Our starting design was an 80-residue minibinder, modelled against the small subunit of exodeoxyribonuclease 7 from Actinomycetes. Every structure and outcome we will go through was computed, and none was measured.

Here is the target: MKPISQLGYEEARDELIDVVQQLEQGGLDLEASLKLWERGEELAKCCEAHLAGARKRVEDVLASRESDEA

And here is the starting binder: SKEEVLRLLEKLREAVKAGDDEAIEFYVSRVLEGEGLLPERIRRVVRELWERAQKAEDRAVVKFYLLMFVDPFEIYLRSQ

Structure prediction before any mutation:
């Protein structure tokens, strides 16, 4: 299992989806919930960091395209 | 009451699972605005997590932040 810092977006998203599925079922005890909360928060931050970077890249491309093509 | 809040949390969990954004907003609002239902520190955490969910672009991240306050709050209430 890779450290969070080494996960790509889709890897982090896939693991987060699994965490979410477990949380969605409900009925977890405190220990299980704490593990999922801790891991999930790291994964969520990882996902959002990747998306923020990708969005910035996309926005830069679109802004450049609109300026150059107009 | 505690039982009313627990029912709201169950409905919110079901709304999150279904991806029903209108129901999610409705039940989060009821939880946050149910005066006297939450300790101040918990209400602050719920509000922060709700704001993160509203800003999130990834759907799994949205669901995670919503469940991140539903589960701990439910456990807290049941422990009383």
């Amino acid at each position: 299992m890779k450290p969070i810092s080494q996960l790509g977006y889709e890897e982090a998203r896939d693991e987060l989806i699994d965490v979410v599925q477990q949380l969605e079922q409900g009925g977890l005890d405190l220990e299980a919930s704490l593990k999922l909360w801790e891991r999930g928060e790291e994964l969520a931050k990882c996902c959002e960091a990747h998306l923020a970077g990708a969005r910035k890249r996309v926005e830069d491309v679109l802004a450049s395209r609109e300026s150059d093509e107009a | 009451s505690k039982e009313e809040v627990l029912r709201l949390l169950e409905k919110l969990r079901e709304a999150v699972k279904a991806g029903d954004d209108e129901a999610i907003e409705f039940y989060v609002s009821r939880v946050l605005e149910g005066e006297g239902l939450l300790p101040e520190r918990i209400r602050r955490v719920v509000r922060e997590l709700w704001e993160r969910a509203q800003k999130a672009e990834d759907r799994a991240v949205v669901k995670f932040y919503l469940l991140m306050f539903v589960d701990p709050f439910e456990i807290y209430l049941r422990s009383q």

The binder laid its fourth helix across the target's helices. In the middle, its F64 nestled among target L16, V19, L23, W37, G40, E41 and A44. Binder A60, V61, K63, Y65 and L67 made the surrounding contacts, and farther along, binder D71, P72 and I75 gathered around target W37.

Polar contacts lined the edges. In the loop before that helix, binder E57 and D58 formed salt bridges with target R55 and R13, respectively. Binder R52 paired with target E41, and binder K63 with target E24. This design was our first running best.

## Trial 1

Once D58K+I75T was introduced, the binder became a far weaker one in the prediction. Its D58 had hydrogen-bonded to target Y9 and paired with target R13, while its I75 had rested against target W37. Lysine reversed a charge and threonine reduced nonpolar surface. Either could have hurt, but the variant could not be placed reliably on the target.

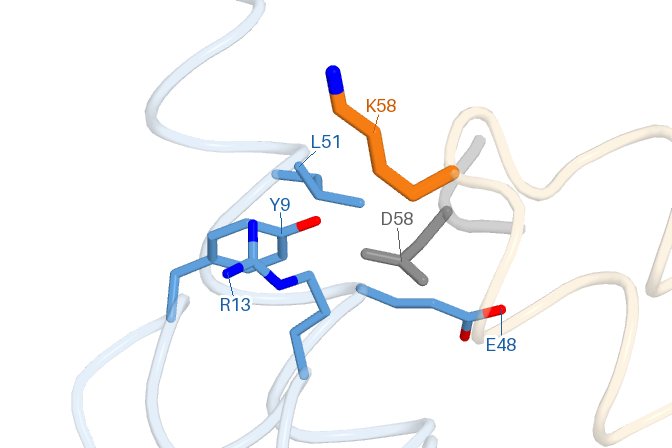
D58K is shown near target Y9, R13 and E48, with the old side chain gray, the new one orange and target residues blue. These views use one predicted model apiece and draw its polar contacts as dashes; only those that persist from model to model count as bonds in the text.

## Trial 2

L67S was predicted to be detrimental to binding, relative to the running best. This fourth-helix leucine had leaned on target L23 and E24, and with serine no dependable arrangement emerged. We might infer that, in this version of the binder, a small polar group could not make up for the lost packing.

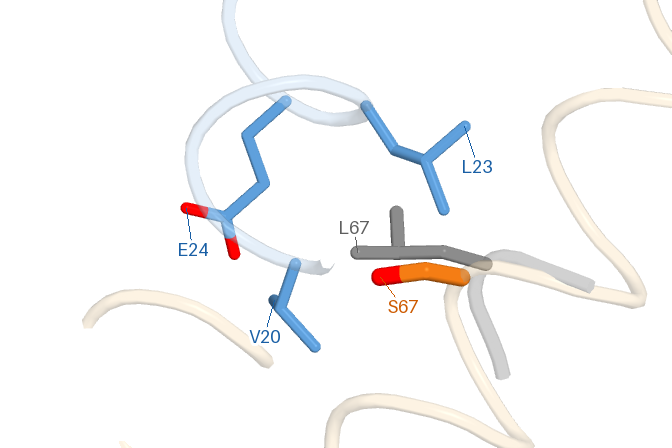
Binder L67S appears beside target V20, L23 and E24.

## Trial 3

Against the running best, the V45A variant roughly tied on predicted affinity. Neither valine nor alanine at this spot in the binder's third helix kept any consistent contact with the target, which probably explains the indifference. The substitution was not kept.

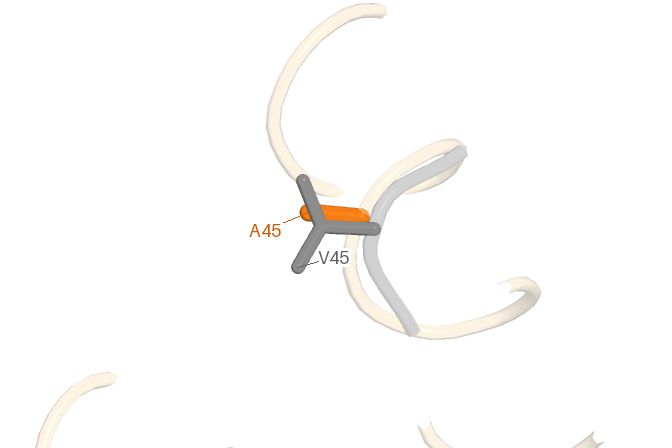
Binder V45A is shown, with no target residue near enough to draw.

## Trial 4

With E57V+K63R+D71K present, the binder's hold on the target was expected to loosen. Valine removed the loop charge that had paired with target R55. Arginine kept the positive charge facing target E24 but changed its shape, and lysine reversed the charge beside target W37. The resulting complex was too uncertain to show which mattered.

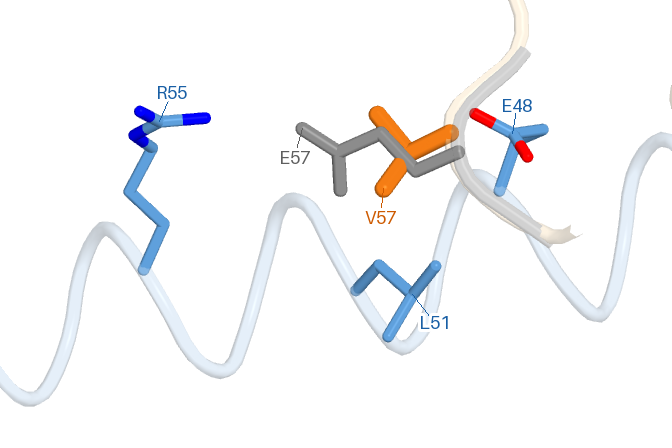
Binder E57V is seen with target E48, L51 and R55.

## Trial 5

Once A60D+F64Y went in, predicted binding became weaker, and the binder found no convincing placement. Its A60 had touched target L16, and its F64 had filled the largely nonpolar center of the site. Burying either a carboxylate or a hydroxyl there could be costly, since both would have to give up water.

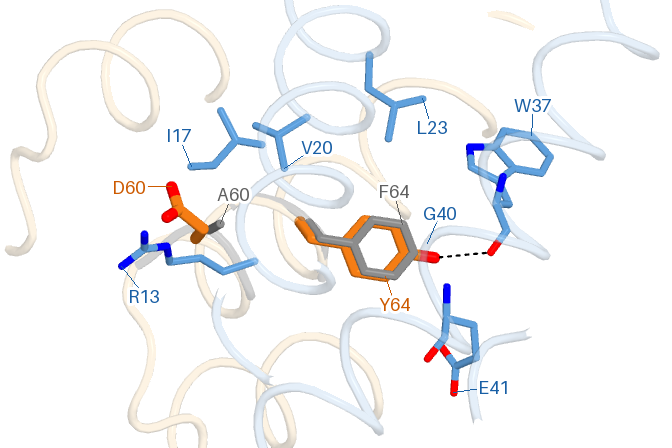
Binder F64Y and A60D are shown among target R13, V20, L23 and W37.

## Trial 6

A56I+A60M+D71Y was computed to be highly detrimental to binding. The binder's loop residue A56 had only grazed target E48, while its A60 and D71 had met target L16 and W37, respectively. All the replacements were bulkier, so crowding is plausible, although there was no trustworthy complex in which to check.

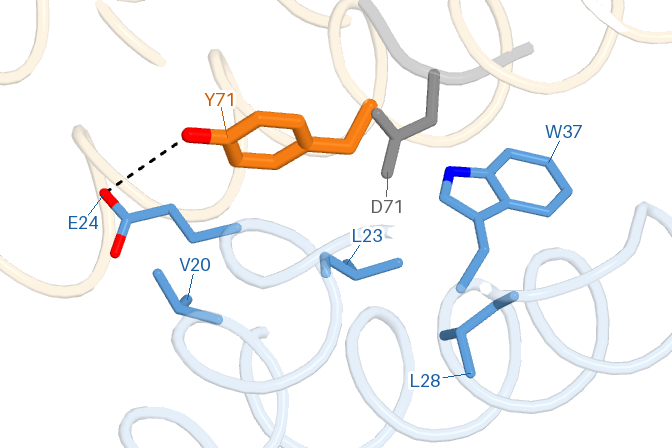
Binder D71Y appears with target L23, L28 and W37.

## Trial 7

Against the running best, the Y65F variant lost on predicted affinity. Binder Y65 had lain against target A44, and removing just its hydroxyl left the binding arrangement uncertain. That suggests the hydroxyl was useful, but the contact with an alanine does not explain why.

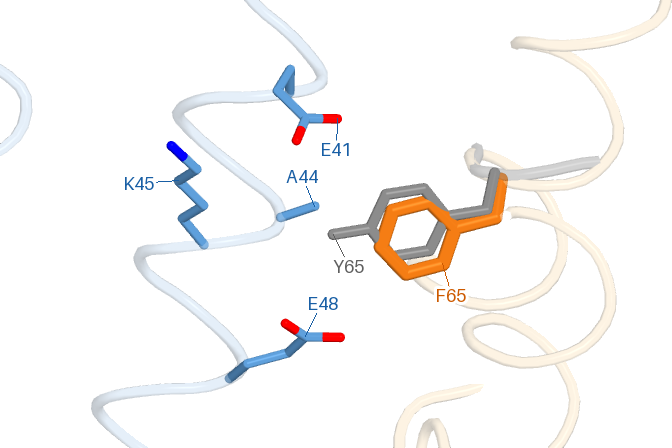
Binder Y65F is drawn near target E41, A44, K45 and E48.

## Trial 8

With R52A+D58S+F73G present, the modelled hold loosened, and no clear placement remained. The binder gave up the charges behind its salt bridges from R52 to target E41 and from D58 to target R13. Its F73 had made no lasting target contact, but glycine there may have destabilized the fourth helix.

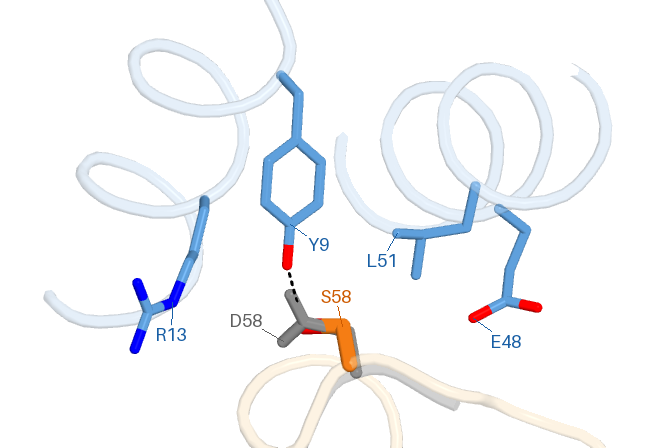
Binder D58S is shown beside target Y9, R13 and E48.

## Trial 9

Once A60V+L67S was introduced, the binder was predicted to be neither appreciably tighter nor weaker. Its V60 reached target R13 and I17 as well as L16, while its S67 kept target L23 but let go of E24. Binder F64 also picked up target V20, and binder M68 picked up target W37.

Recall that L67S alone had lost. Valine apparently compensated, perhaps through the added packing, but the starting design remained the running best.

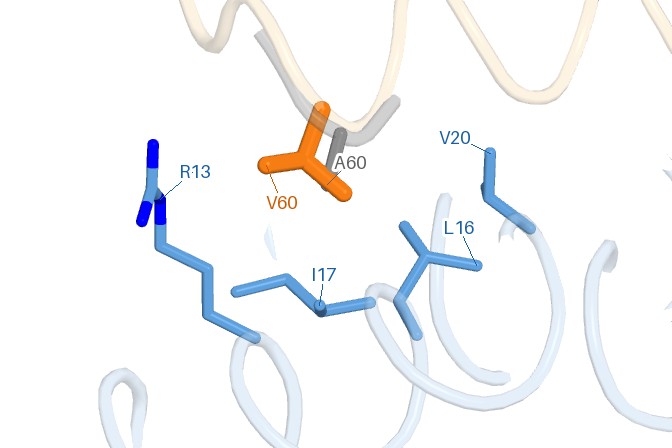
Binder A60V sits among target R13, L16, I17 and V20.

## Trial 10

D58A+Y65L+P72Y was likely detrimental to binding, according to the prediction. Alanine could not reproduce the loop's polar bonds to target Y9 and R13, leucine replaced the ring over target A44, and tyrosine added bulk beside target W37. With no reliable complex, we cannot divide the blame.

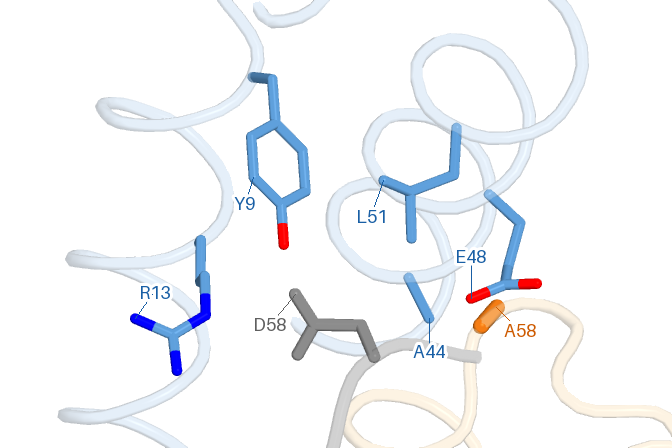
Binder D58A is overlaid on the earlier design's pose, near target Y9, R13 and E48.

## Trial 11

Against the running best, the D58W+M68N variant lost heavily on predicted affinity, and its position on the target was unresolved. A large ring replaced the aspartate that had bonded to target Y9 and R13. Binder M68 had only brushed target E41, but asparagine suits a helix less well and may have added to the damage.

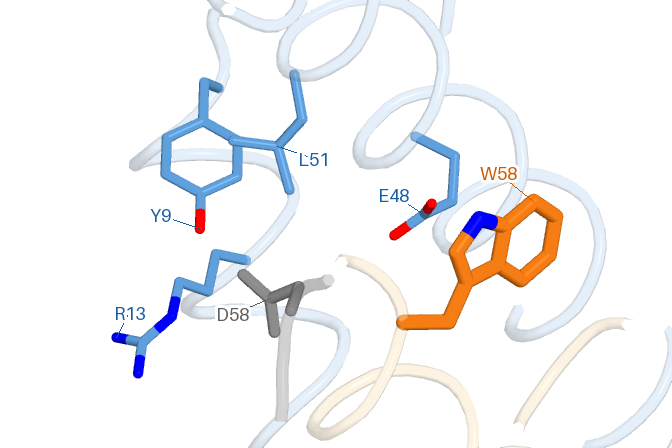
Binder D58W is superimposed on the earlier design's pose, beside target Y9, R13 and L51.

## Trial 12

With L67A+P72G present, the binder's hold was predicted to tighten. Both side chains shrank: binder A67 kept target L23 but left E24, and binder G72 hardly reached target W37, where proline had rested.

The gains came elsewhere. Binder M68 settled against target W37, and binder D71 met target L23 and hydrogen-bonded to S33, although binder D58 lost its packing against target R13. Removing a proline from the helix, trimming the leucine, or both may have let the helix seat better. This variant became the running best.

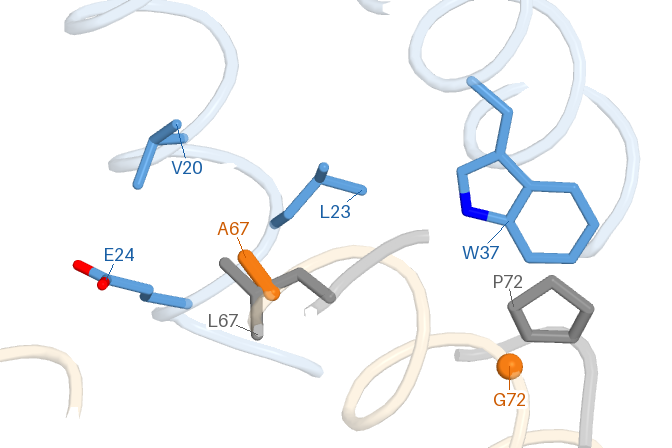
Binder L67A and P72G are shown with target V20, L23, E24 and W37.

## Trial 13

Once D71S+I75L+R78I was added, the design became a tighter binder in the prediction. Binder S71 kept the aspartate's hydrogen bond to target W37 while shedding its other contacts, including target L23 and S33. Binder L75 covered target L30 and W37, as isoleucine had, and position 78 stayed out of regular contact.

These contacts do not readily explain the gain, though removing a charge from a nonpolar patch may have helped. All three substitutions were carried forward.

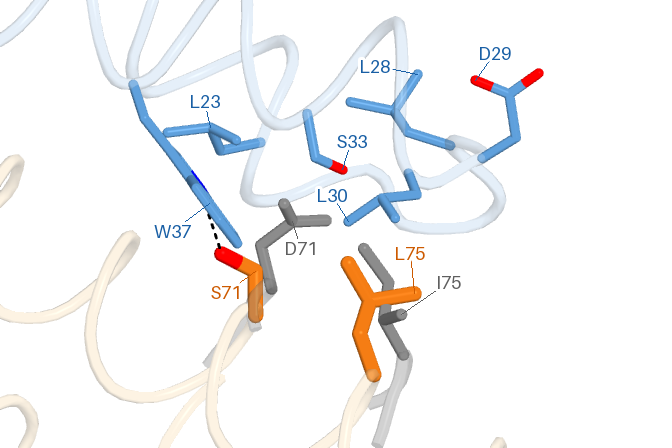
Binder D71S and I75L appear near target L23, L30, S33 and W37.

## Trial 14

A67S was predicted to be about neutral for binding, relative to the running best. Serine touched target L23 just as alanine had. In trial 2, serine had displaced a leucine in a different background, whereas here there was presumably little packing to lose. Alanine stayed.

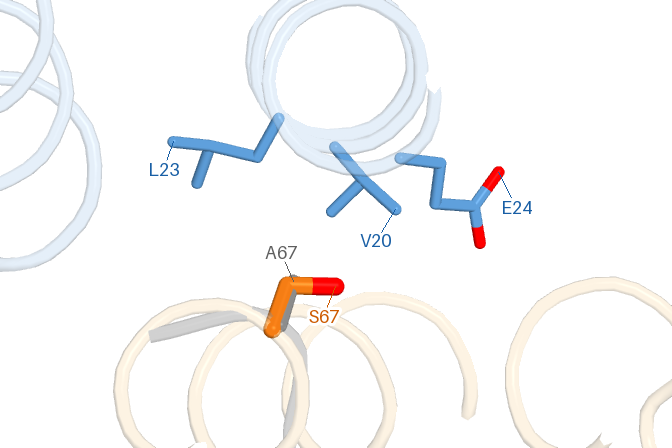
Binder A67S is seen beside target V20, L23 and E24.

## Trial 15

Against the running best, the G72I variant won on predicted affinity. Where glycine had scarcely met target W37, isoleucine pressed against it. Binder S71 also closed in on that tryptophan, binder F64 reached target V20, and binder K63 recovered its salt bridge with target E24.

A nonpolar side chain plausibly covered the broad indole ring and steadied the helix better than glycine could. G72I joined the running best.

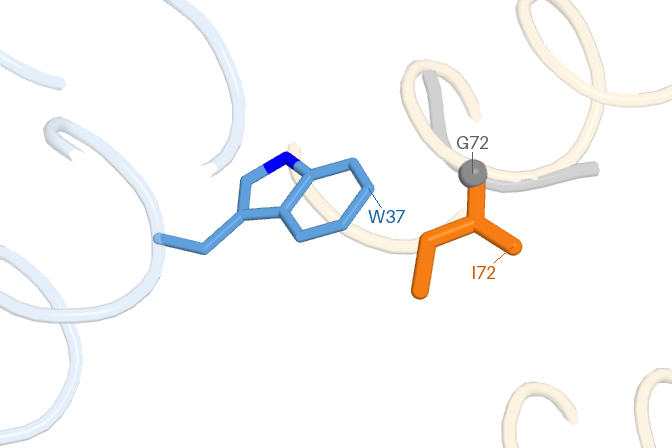
Binder G72I is shown next to target W37.

## Trial 16

With A60Y+V61K+K63R present, the hold was expected to loosen sharply, and no credible complex emerged. Binder V61 had fitted against target L16, A44 and E48, so lysine may have pushed a charge into a snug space. Tyrosine added much bulk where binder A60 had skimmed the target, and arginine may have disturbed the pairing with target E24.

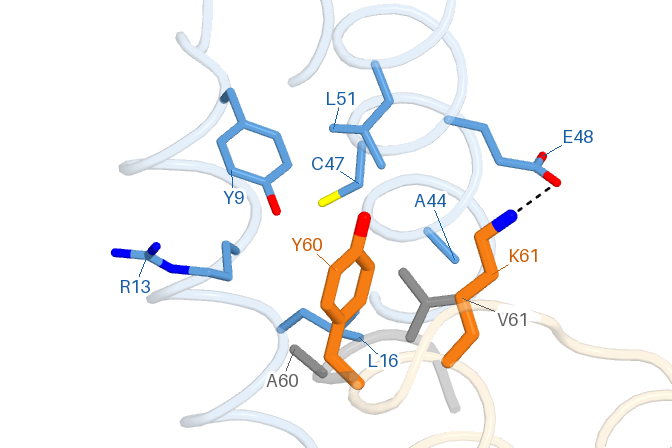
Binder V61K and A60Y are drawn among target R13, L16, A44 and E48.

## Trial 17

Once F64S+M68I was introduced, predicted binding became far weaker, with no settled placement. Binder F64 had spanned the site from target L16 to W37, and serine would probably leave that space empty. Binder M68 had lain against target W37 and E41, which the shorter, branched isoleucine might not reach. We cannot separate the two effects.

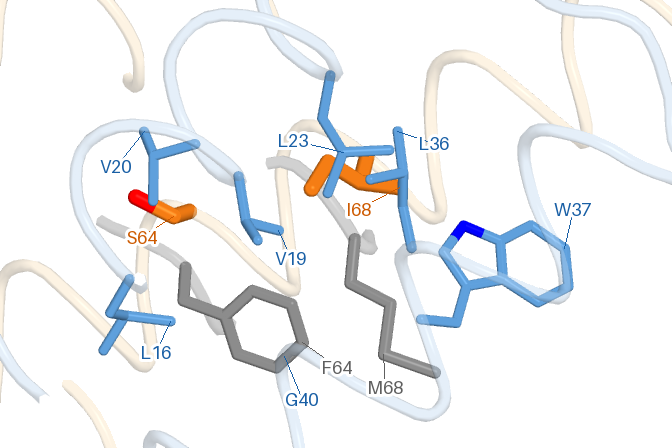
Binder F64S and M68I are laid onto the earlier design's pose, near target L16, V19, L23 and W37.

## Trial 18

D58V was computed to be detrimental to binding, relative to the running best. By now, binder D58 was hydrogen-bonding to target Y9 and, through the backbone, to target E48. Valine touched target Y9 and L51 but made neither bond. Hydrogen bonds from binder E57 to target E48 and from binder E74 to the backbone of target G27 also disappeared. Nonpolar contact seemed a poor exchange for this polar network.

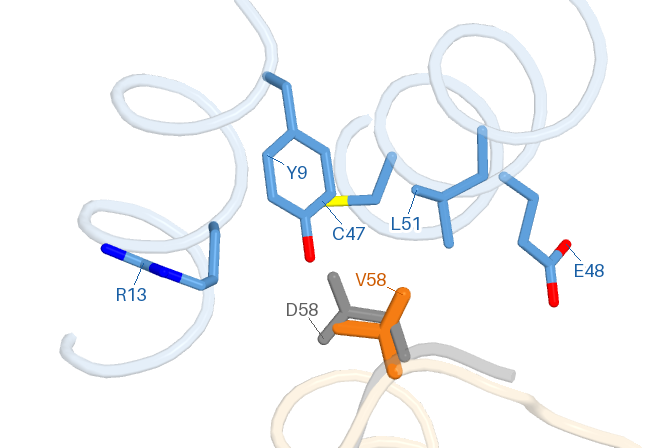
Binder D58V appears with target Y9, E48 and L51.

## Trial 19

Against the running best, the A56D+E74D variant lost on predicted affinity. Binder D56 put a negative charge against target E48, which alanine had only grazed, and binder E57 and D58 lost their backbone hydrogen bonds to that glutamate. The shorter binder D74 no longer held the backbone of target G27.

Binder V61 gained target C47, binder Y65 hydrogen-bonded to target E48, and binder E57's charge moved away from E48. Repulsion at the loop, lost reach at position 74, or both apparently outweighed those changes, and neither substitution was kept.

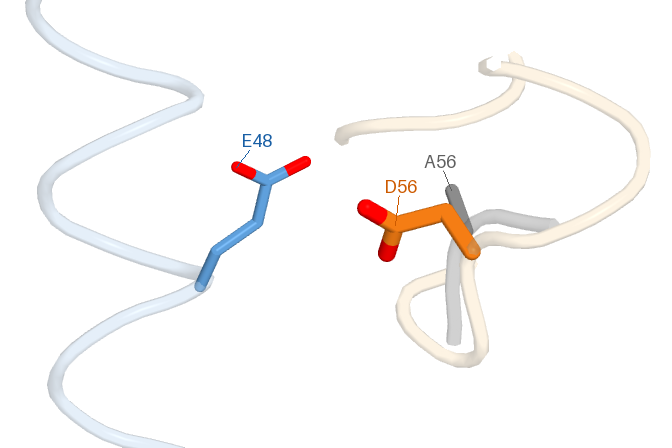
Binder A56D is shown beside target E48.

## What this target wants

The overall best was the design from trial 15, carrying L67A+D71S+P72I+I75L+R78I. It was predicted to bind far better than the start, with a confidently modelled interface.

Here is its sequence: SKEEVLRLLEKLREAVKAGDDEAIEFYVSRVLEGEGLLPERIRRVVRELWERAQKAEDRAVVKFYLAMFVSIFELYLISQ

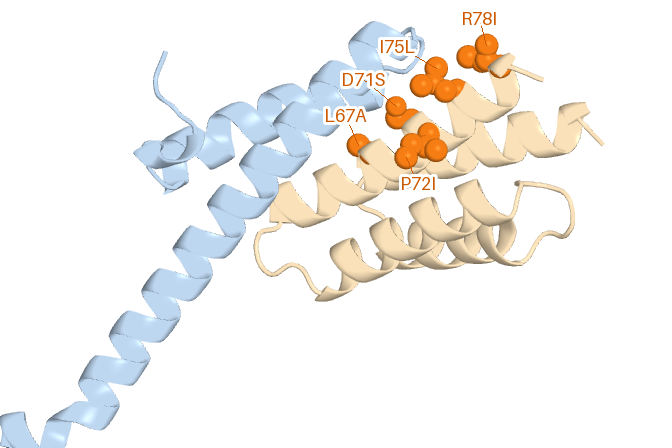
The whole final complex shows the target in pale blue and the binder in pale orange, with side chains that differ from the start as orange spheres.

So what did the predictions favor? At the center, they favored a helix with a nonpolar face: binder F64 between target L16, L23 and W37, flanked by a compact V61 and a flexible M68. The case for these rests on contacts and combined substitutions, while the preference for tyrosine over phenylalanine at binder position 65 was tested alone.

They also favored surrounding target W37, with a small hydrogen-bonding serine at binder position 71 and aliphatic side chains at 72 and 75. Of these, only isoleucine over glycine at 72 was isolated. Binder position 67 could be small, given suitable neighbors.

Around the edge, the favored design kept its polar partners. Binder D58 bonded to target Y9, and every variant replacing it fared worse. Binder R52, E57 and K63 met opposite charges on target E41, R55 and E24, and binder E74 reached the target's backbone.

What the predictions suggest avoiding, mostly from combined substitutions, is charge or large side chains at binder positions 60 and 61, a more polar residue at 64, and additional negative charge beside target E48.